Interviewer: A phenylalanine sits in a loop of our target, the reverse transcriptase RNase H-like domain-containing protein from Austropuccinia psidii MF-1. The binder is an 82-residue minibinder.

The target sequence is MTEETVKEYEELKNSLINAPFLLMPDWKLPFKLYIDACVEGLGAALHQTRIINENPVEGLICFISRQIKPTEERYGESQMECLCLVWALEKLHYYLDGKVFDVITDCNAVKSLFKMKTPNRNMSRWQIAIQEYRGNMTIVHKSGNIY

The starting binder is MEEIKRLIAELERALNENDAEEFERLNEELLPVLYSEIQRAKSEGDAEGFKEVMKLRMEAAKLYQKFMDIMEKLYYEEKRNQ

In silico complex, binder last:
């Protein structure tokens, strides 16, 4: 194989190795909800850790995304992450209704959002939208990443 | 590899027959077989086998997504009728 062909082959192999393992949910186990918002869109990935052949394997249950609406373009990063959480909870309600889960985020704005004493119109709607999950939801700040 | 292909064919049959219990059973049976073949291909450096098992994994993923879409629809229909 040529040097270029070998490199292309290894890049394909690495991409396939790193692809998440697709799982059907085990309804008795807790979920992990990864959220990430950027200027272009909202993303959320629902994961779970299963035991397969005595090995813990974290895999993907589903992934959802959408583009930012024109009215959302003015939001700051913290507001975008809160919006992402609210949107993900609504879209993934089937999975999360009455279930224990962690929300994995690199932004702690979610707790600050839901403790505001004088929330604006958006914050008030978002606080109401997440009320049904607060007893089962734990916000986990992803730490240790190099920035 | 032939066992993975057989299980995928049975998954498709269960999906087409709307047999949710059989689909779930087959998917649980498929999970460790897929995992083992992926690990074998990686450890042995079997690039062709790895490519084939990942193609089969994608086929199974499509069936899984269809199944979960159906189950979600039924959940909301039942909730609406209560």
């Amino acid at each position: 194989m040529t040097e270029e062909t070998v490199k292309e082959y290894e890049e394909l192999k690495n991409s396939l190795i790193n692809a998440p393992f697709l799982l059907m949910p085990d309804w008795k186990l807790p979920f992990k909800l990864y959220i990430d918002a950027c200027v272009e869109g909202l993303g959320a990935a629902l994961h779970q850790t299963r035991i397969i052949n005595e090995n813990p394997v974290e895999g993907l249950i589903c992934f959802i995304s959408r583009q930012i609406k024109p009215t959302e373009e003015r939001y700051g990063e913290s507001q975008m992450e809160c919006l992402c959480l609210v949107w993900a909870l609504e879209k993934l309600h089937y999975y999360l209704d009455g279930k224990v889960f962690d929300v994995i985020t690199d932004c702690n704005a979610v707790k600050s959002l839901f403790k505001m004493k004088t929330p604006n119109r958006n914050m008030s709607r978002w606080q109401i939208a997440i009320q049904e999950y607060r007893g089962n939801m734990t916000i986990v700040h992803k730490s240790g990443n190099i920035y | 590899m032939e066992e993975i292909k057989r299980l995928i064919a049975e998954l498709e049959r269960a999906l087409n027959e709307n047999d949710a219990e059989e689909f779930e059973r087959l998917n649980e049976e498929l999970l460790p077989v897929l995992y083992s073949e992926i690990q074998r291909a990686k450890s042995e450096g079997d690039a062709e086998g790895f490519k084939e098992v990942m193609k089969l994994r994608m086929e199974a993923a499509k069936l899984y997504q269809k199944f979960m879409d159906i189950m979600e629809k039924l959940y909301y229909e039942e909730k609406r009728n209560q």

How do they meet?

Designer: That phenylalanine, F21, belongs to a greasy target stretch running from P20 to P25. The binder's second and third helices lie against it, and the third continues to the target's H93, Y94 and D97. All structures and binding effects here are computed and would need confirming by experiment.

Interviewer: Call the best design so far the parent. How would you characterise the effect of the binder substitutions M68N/E72H/Y75H?

Designer: Very unfavourable for predicted binding. In the parent, all three residues touch the target's Y94, while M68 also meets target P25 and Y95, and Y75 hydrogen-bonds to target D97. The variant has no reliable placement, perhaps because these polar replacements cover that aromatic patch poorly.

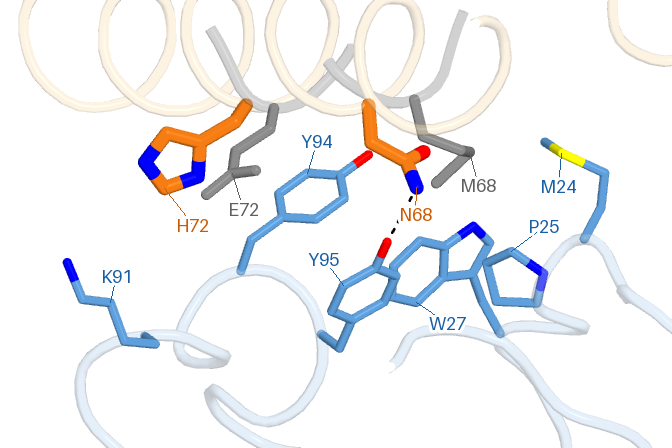
Binder substitutions M68N and E72H near target P25, Y94 and Y95, with old side chains gray, new ones orange and target residues blue. These views use one predicted model apiece and draw its polar contacts as dashes; the discussion ignores those that don't recur across predictions.

Interviewer: How would binding shift with A61S/K79W?

Designer: It would likely weaken, and the binder's position becomes uncertain. A61 only grazes target L22, but K79 hydrogen-bonds to target H93 and forms a salt bridge with target D97. Tryptophan cannot supply that charge, though the serine may also contribute.

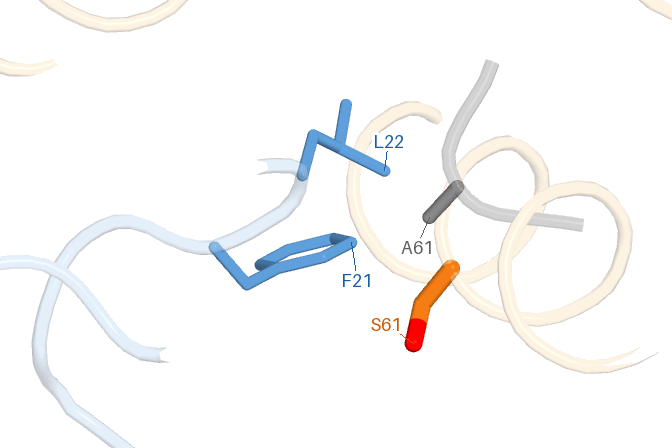
Binder substitution A61S beside target F21 and L22.

Interviewer: Does N27Y/L34A/K73R strengthen or weaken the complex?

Designer: It strengthens it greatly in the predictions, so this becomes the parent. N27 touches just target M24, whereas Y27 rests on target L22 and M24 and hydrogen-bonds to the L22 backbone. The smaller A34 settles against target F21, which L34 only brushes, and position 73 stays out of steady contact. Binder L30 also gains F21, while binder L31 and Y35 lose some packing. A closer fit to the loop is plausible, but no substitution is isolated.

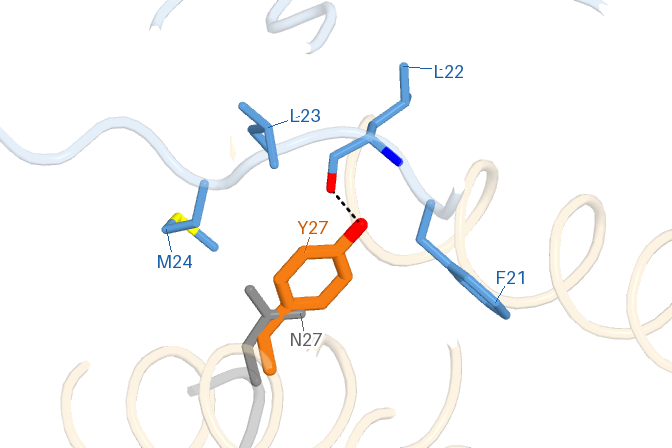
Binder substitution N27Y beside target F21, L22, L23 and M24.

Interviewer: Is E28M/I38G an upgrade over the parent?

Designer: No, it's a steep predicted downgrade, with no trustworthy bound arrangement. Methionine cannot keep E28's salt bridge to target R50. Glycine removes the side chain resting on target P20 and may loosen the helix too.

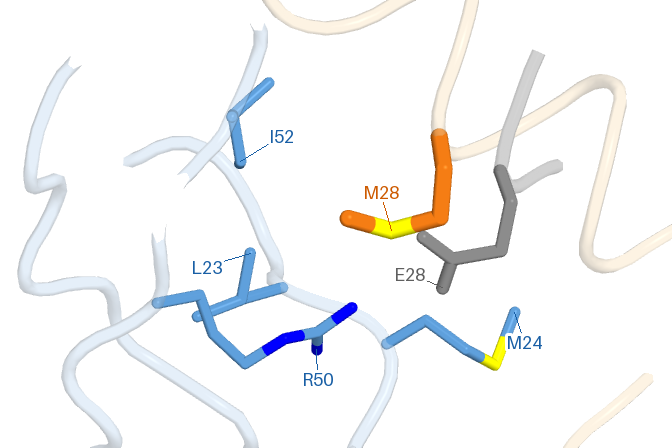
Binder substitution E28M near target M24, R50 and I52.

Interviewer: In what direction, if any, would L31F/A60E move binding?

Designer: Sharply downward, as modelled. F31 presses against target F21, L23 and I52, which L31 only skims, but E60 loses the alanine's contact with F21. Binder L30 and A34 lose F21 too, despite gains elsewhere. Added bulk or charge may disturb the fit around that ring.

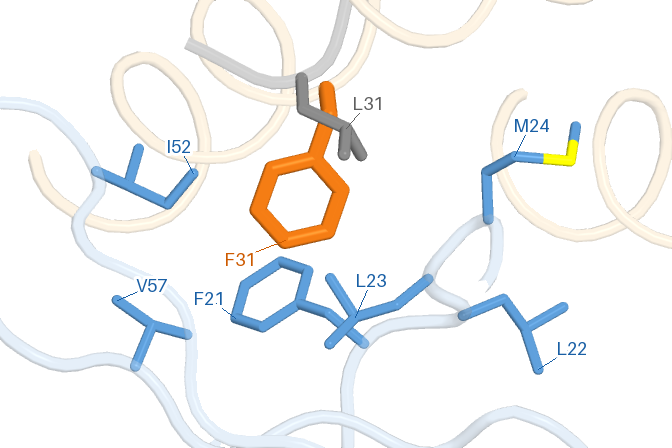
Binder substitution L31F among target F21, L23 and I52.

Interviewer: What effect do you expect from L31I/Y35R/E72D?

Designer: Predicted binding suffers badly, and the docking is unresolved. The parent's Y35 lies on target P20, I52 and V57, a nonpolar surface that probably suits arginine poorly. The variant also reshapes the lightly engaged L31 and shortens E72, which touches target Y94.

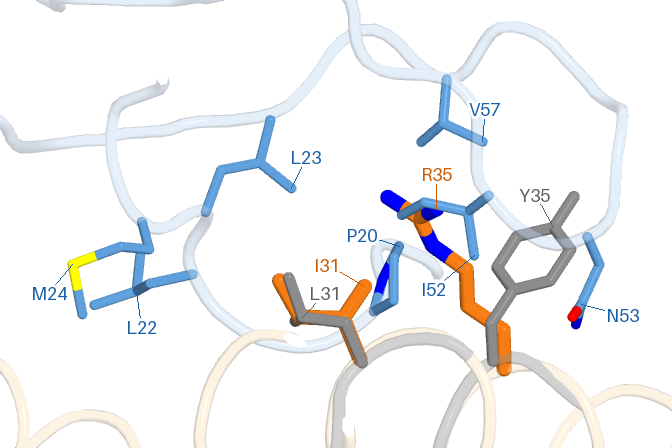
Binder substitutions Y35R and L31I, laid onto the parent's pose, near target P20, I52 and V57.

Interviewer: What would happen to binding if the binder took on Y27G/E72F?

Designer: It would probably weaken a great deal. Glycine leaves nothing to cover target L22 and M24 or to make Y27's hydrogen bond. Phenylalanine replaces the glutamate against target Y94, but without a dependable structure I can't judge its part.

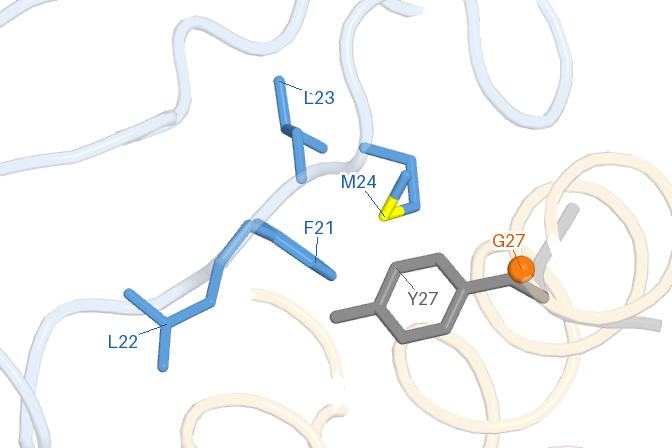
Binder substitution Y27G beside target L22 and M24.

Interviewer: Is the complex stronger or weaker with Y27R/F50H?

Designer: Much weaker by prediction, with no settled binding position. Binder F50 has no steady target contact in the parent, so suspicion falls on losing Y27's flat ring against target L22 and M24. Still, histidine at 50 could upset the binder's own packing.

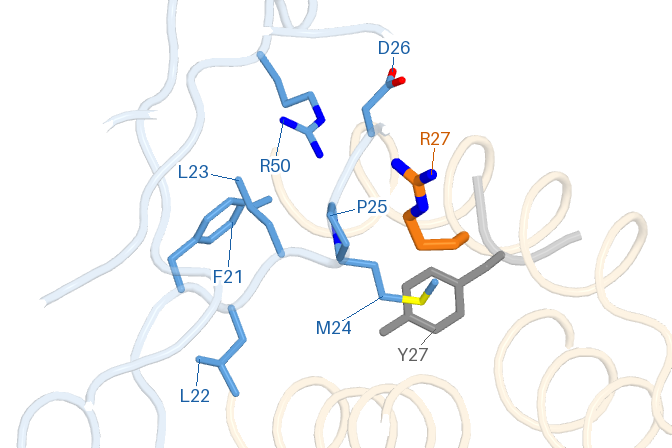
Binder substitution Y27R near target L22, M24 and R50.

Interviewer: Would E28Y/R57V/F67D improve on the parent?

Designer: No, it's a large computed step down, and the bound geometry is unclear. Tyrosine gives up the charge pairing with target R50. Valine cannot reproduce R57's hydrogen bonds to the backbone of target L16 and A19, and aspartate puts a charge where F67 covers target M24. Any of these could matter.

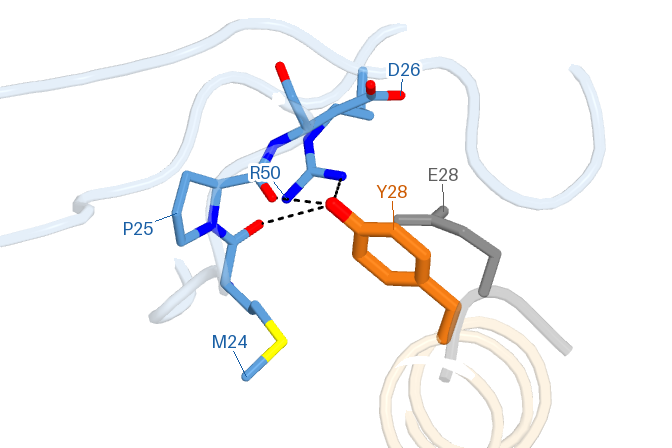
Binder substitution E28Y near target M24, D26 and R50.

Interviewer: Which way would K42T/E72L take binding?

Designer: Far downward in the prediction, with no convincing placement. K42 has no steady target contact, while E72 lies against target Y94. Glutamate may suit that spot because target K91 is nearby, but no salt bridge is modelled, so the contacts leave this drop unexplained.

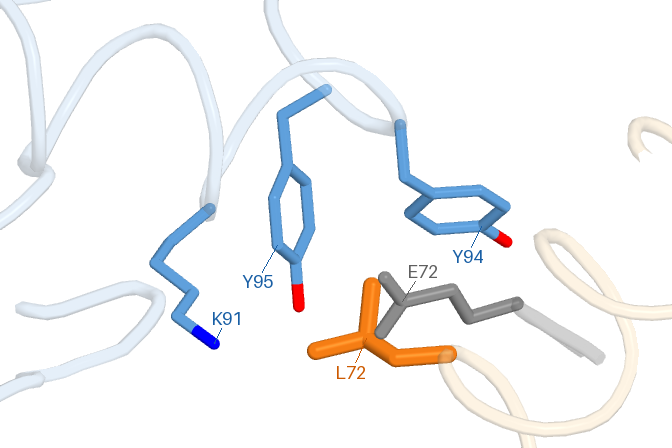
Binder substitution E72L near target K91, Y94 and Y95.

Interviewer: How would you describe the effect of I38F/M54F/R57M?

Designer: Strongly unfavourable for modelled binding. F38 touches target F21 where I38 touches target P20, and F54 reaches P20, where M54 only grazes target I17. M57 keeps F21 but lacks arginine's hydrogen bonds to the target backbone. Binder L30 and A60 lose F21, so crowding and lost polar contacts are both possible causes.

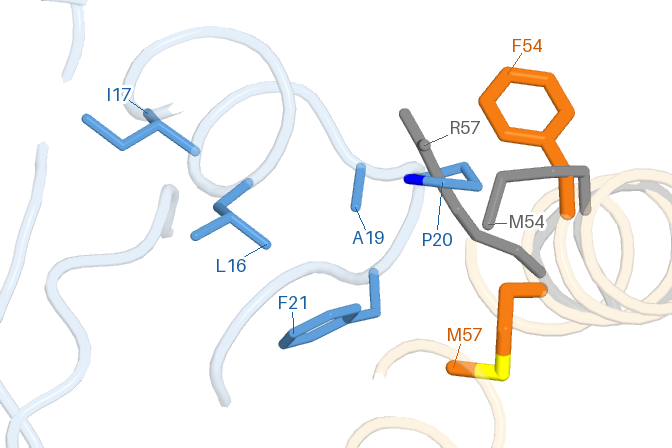
Binder substitutions R57M and M54F near target L16, A19, P20 and F21.

Interviewer: How would binding respond to V53I/M71Q?

Designer: It would probably strengthen, and this variant becomes the parent. Before and after, binder position 53 only brushes target F21, and position 71 only brushes target Y94. The contacts don't explain the gain.

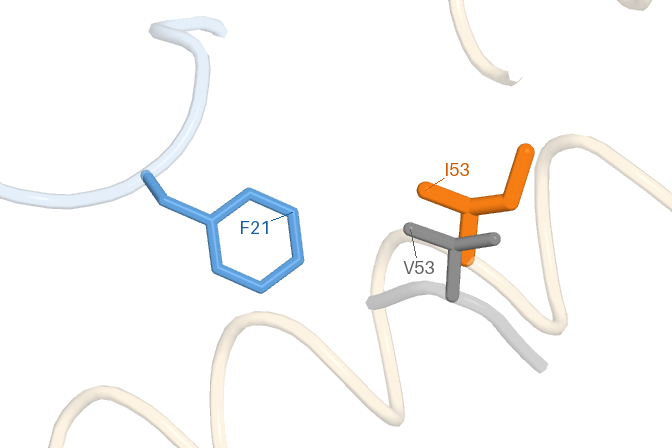
Binder substitution V53I beside target F21.

Interviewer: Does E24V/R57N tighten or loosen the complex?

Designer: Neither, to judge by the predictions, so the parent stays. V24 touches target M24 as the glutamate does. N57 keeps target F21 but gives up arginine's packing and backbone hydrogen bonds at target A19 and P20, while binder L31 gains target L23. Those changes may offset each other.

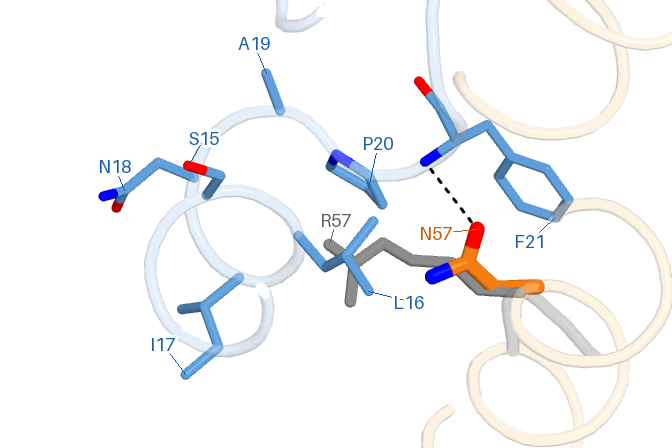
Binder substitution R57N near target A19, P20 and F21.

Interviewer: Is L31V/M54L/Q71H a step up for binding?

Designer: No, it's predicted to be a long step down. V31 meets target I52 in place of L31's contact with target F21. L54 gains target L16, where M54 has no steady partner, and H71 still only skims target Y94. Less cover for F21 could contribute, but the contacts explain little of so large a drop.

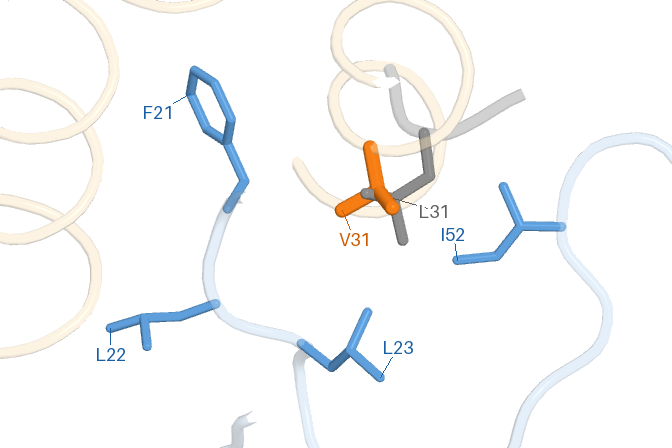
Binder substitution L31V among target F21, L23 and I52.

Interviewer: Where would R57N/Y64Q send binding?

Designer: Upward, in the prediction, making this the new parent. In place of arginine's hydrogen bonds to target A19 and P20, N57 bonds to the backbone of target L16 and F21, and it lies against L16, P20 and F21. Q64 loses tyrosine's packing on target L23 but keeps target L22 and M24, along with the hydrogen bonds to the backbone of target L23 and I61. Binder Y35 gains a hydrogen bond to the P20 backbone.

R57N brings no net gain alongside E24V, so its partner seems to matter. The slimmer glutamine may let asparagine settle against the loop, though Y64Q is never tested alone.

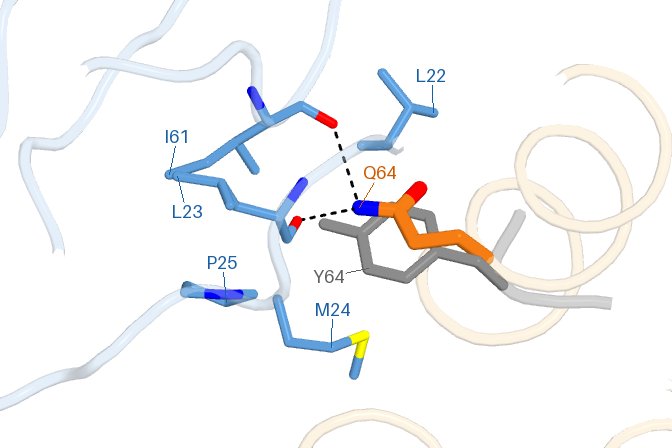
Binder substitution Y64Q near target L22, L23, M24 and I61.

Interviewer: What does L31R/N57D/Y75T do to binding?

Designer: Predicted binding suffers heavily, and no reliable complex emerges. Arginine brings charge to where L31 meets target I52. Aspartate lacks the amide with which N57 can donate hydrogen bonds to the target backbone. Threonine is probably too short to replace Y75 against target Y94 and D97.

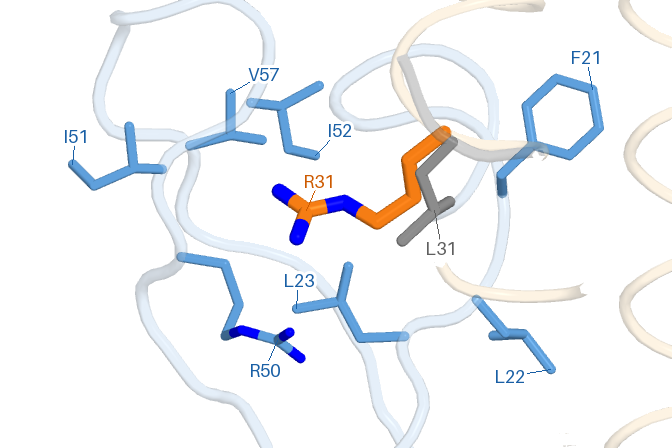
Binder substitution L31R, laid onto the parent's pose, near target L23, R50 and I52.

Interviewer: How would binding change with S43A/N57F/Q64Y?

Designer: It would likely weaken severely. Position 43 has no steady target contact either way. F57 touches target F21 and L22 but loses asparagine's backbone hydrogen bonds. Y64 regains target L23, yet binder Y27, L30 and L31 lose packing on target L22, F21 and I52, respectively. Earlier parents accommodate Y64, so I suspect F57 or the two rings together.

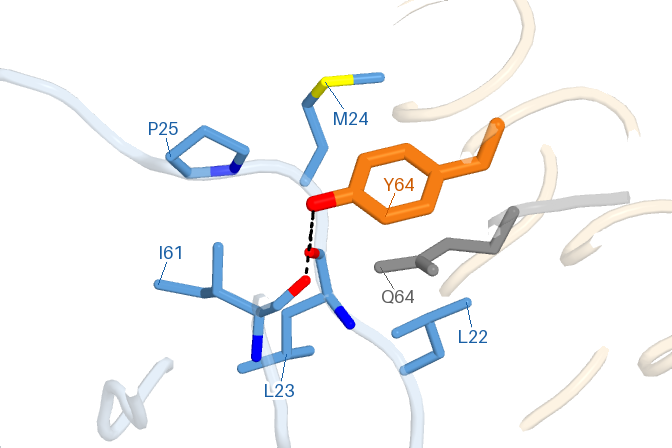
Binder substitution Q64Y near target L22, L23, M24 and I61.

Interviewer: Which design comes out best overall?

Designer: The one carrying N27Y/L34A/V53I/R57N/Y64Q/M71Q/K73R. It has a confidently modelled interface and is predicted to bind far better than the start.

Its sequence is MEEIKRLIAELERALNENDAEEFERLYEELLPVAYSEIQRAKSEGDAEGFKEIMKLNMEAAKLQQKFMDIQERLYYEEKRNQ

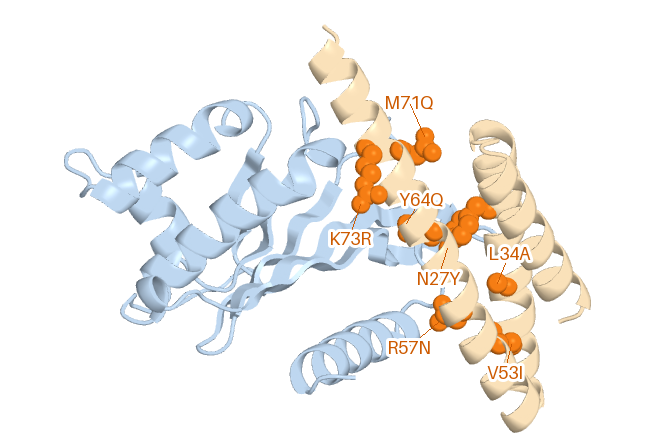
The whole final complex, with the target pale blue, the binder pale orange and side chains that differ from the start as orange spheres.

Interviewer: What does this target want from a binder?

Designer: The predictions favour a close nonpolar fit around target F21, from binder L30, I38 and I53 and the small A34 and A60. They also favour side chains that hydrogen-bond to the loop's backbone while lying against it: tyrosines at binder 27 and 35, and asparagine at 57 paired with glutamine at 64. Binder L31 covers target I52, and binder F23 and F67 cover target M24.

Further along, they favour binder M68, E72, Y75 and Y76 around target Y94, plus two salt bridges, binder E28 to target R50 and binder K79 to target D97.

Because substitutions come in groups, the warnings are inferences. The predictions argue against extra bulk around target F21, new charges on the greasy surfaces, purely nonpolar residues at binder 57, and giving up Y27 or either salt bridge.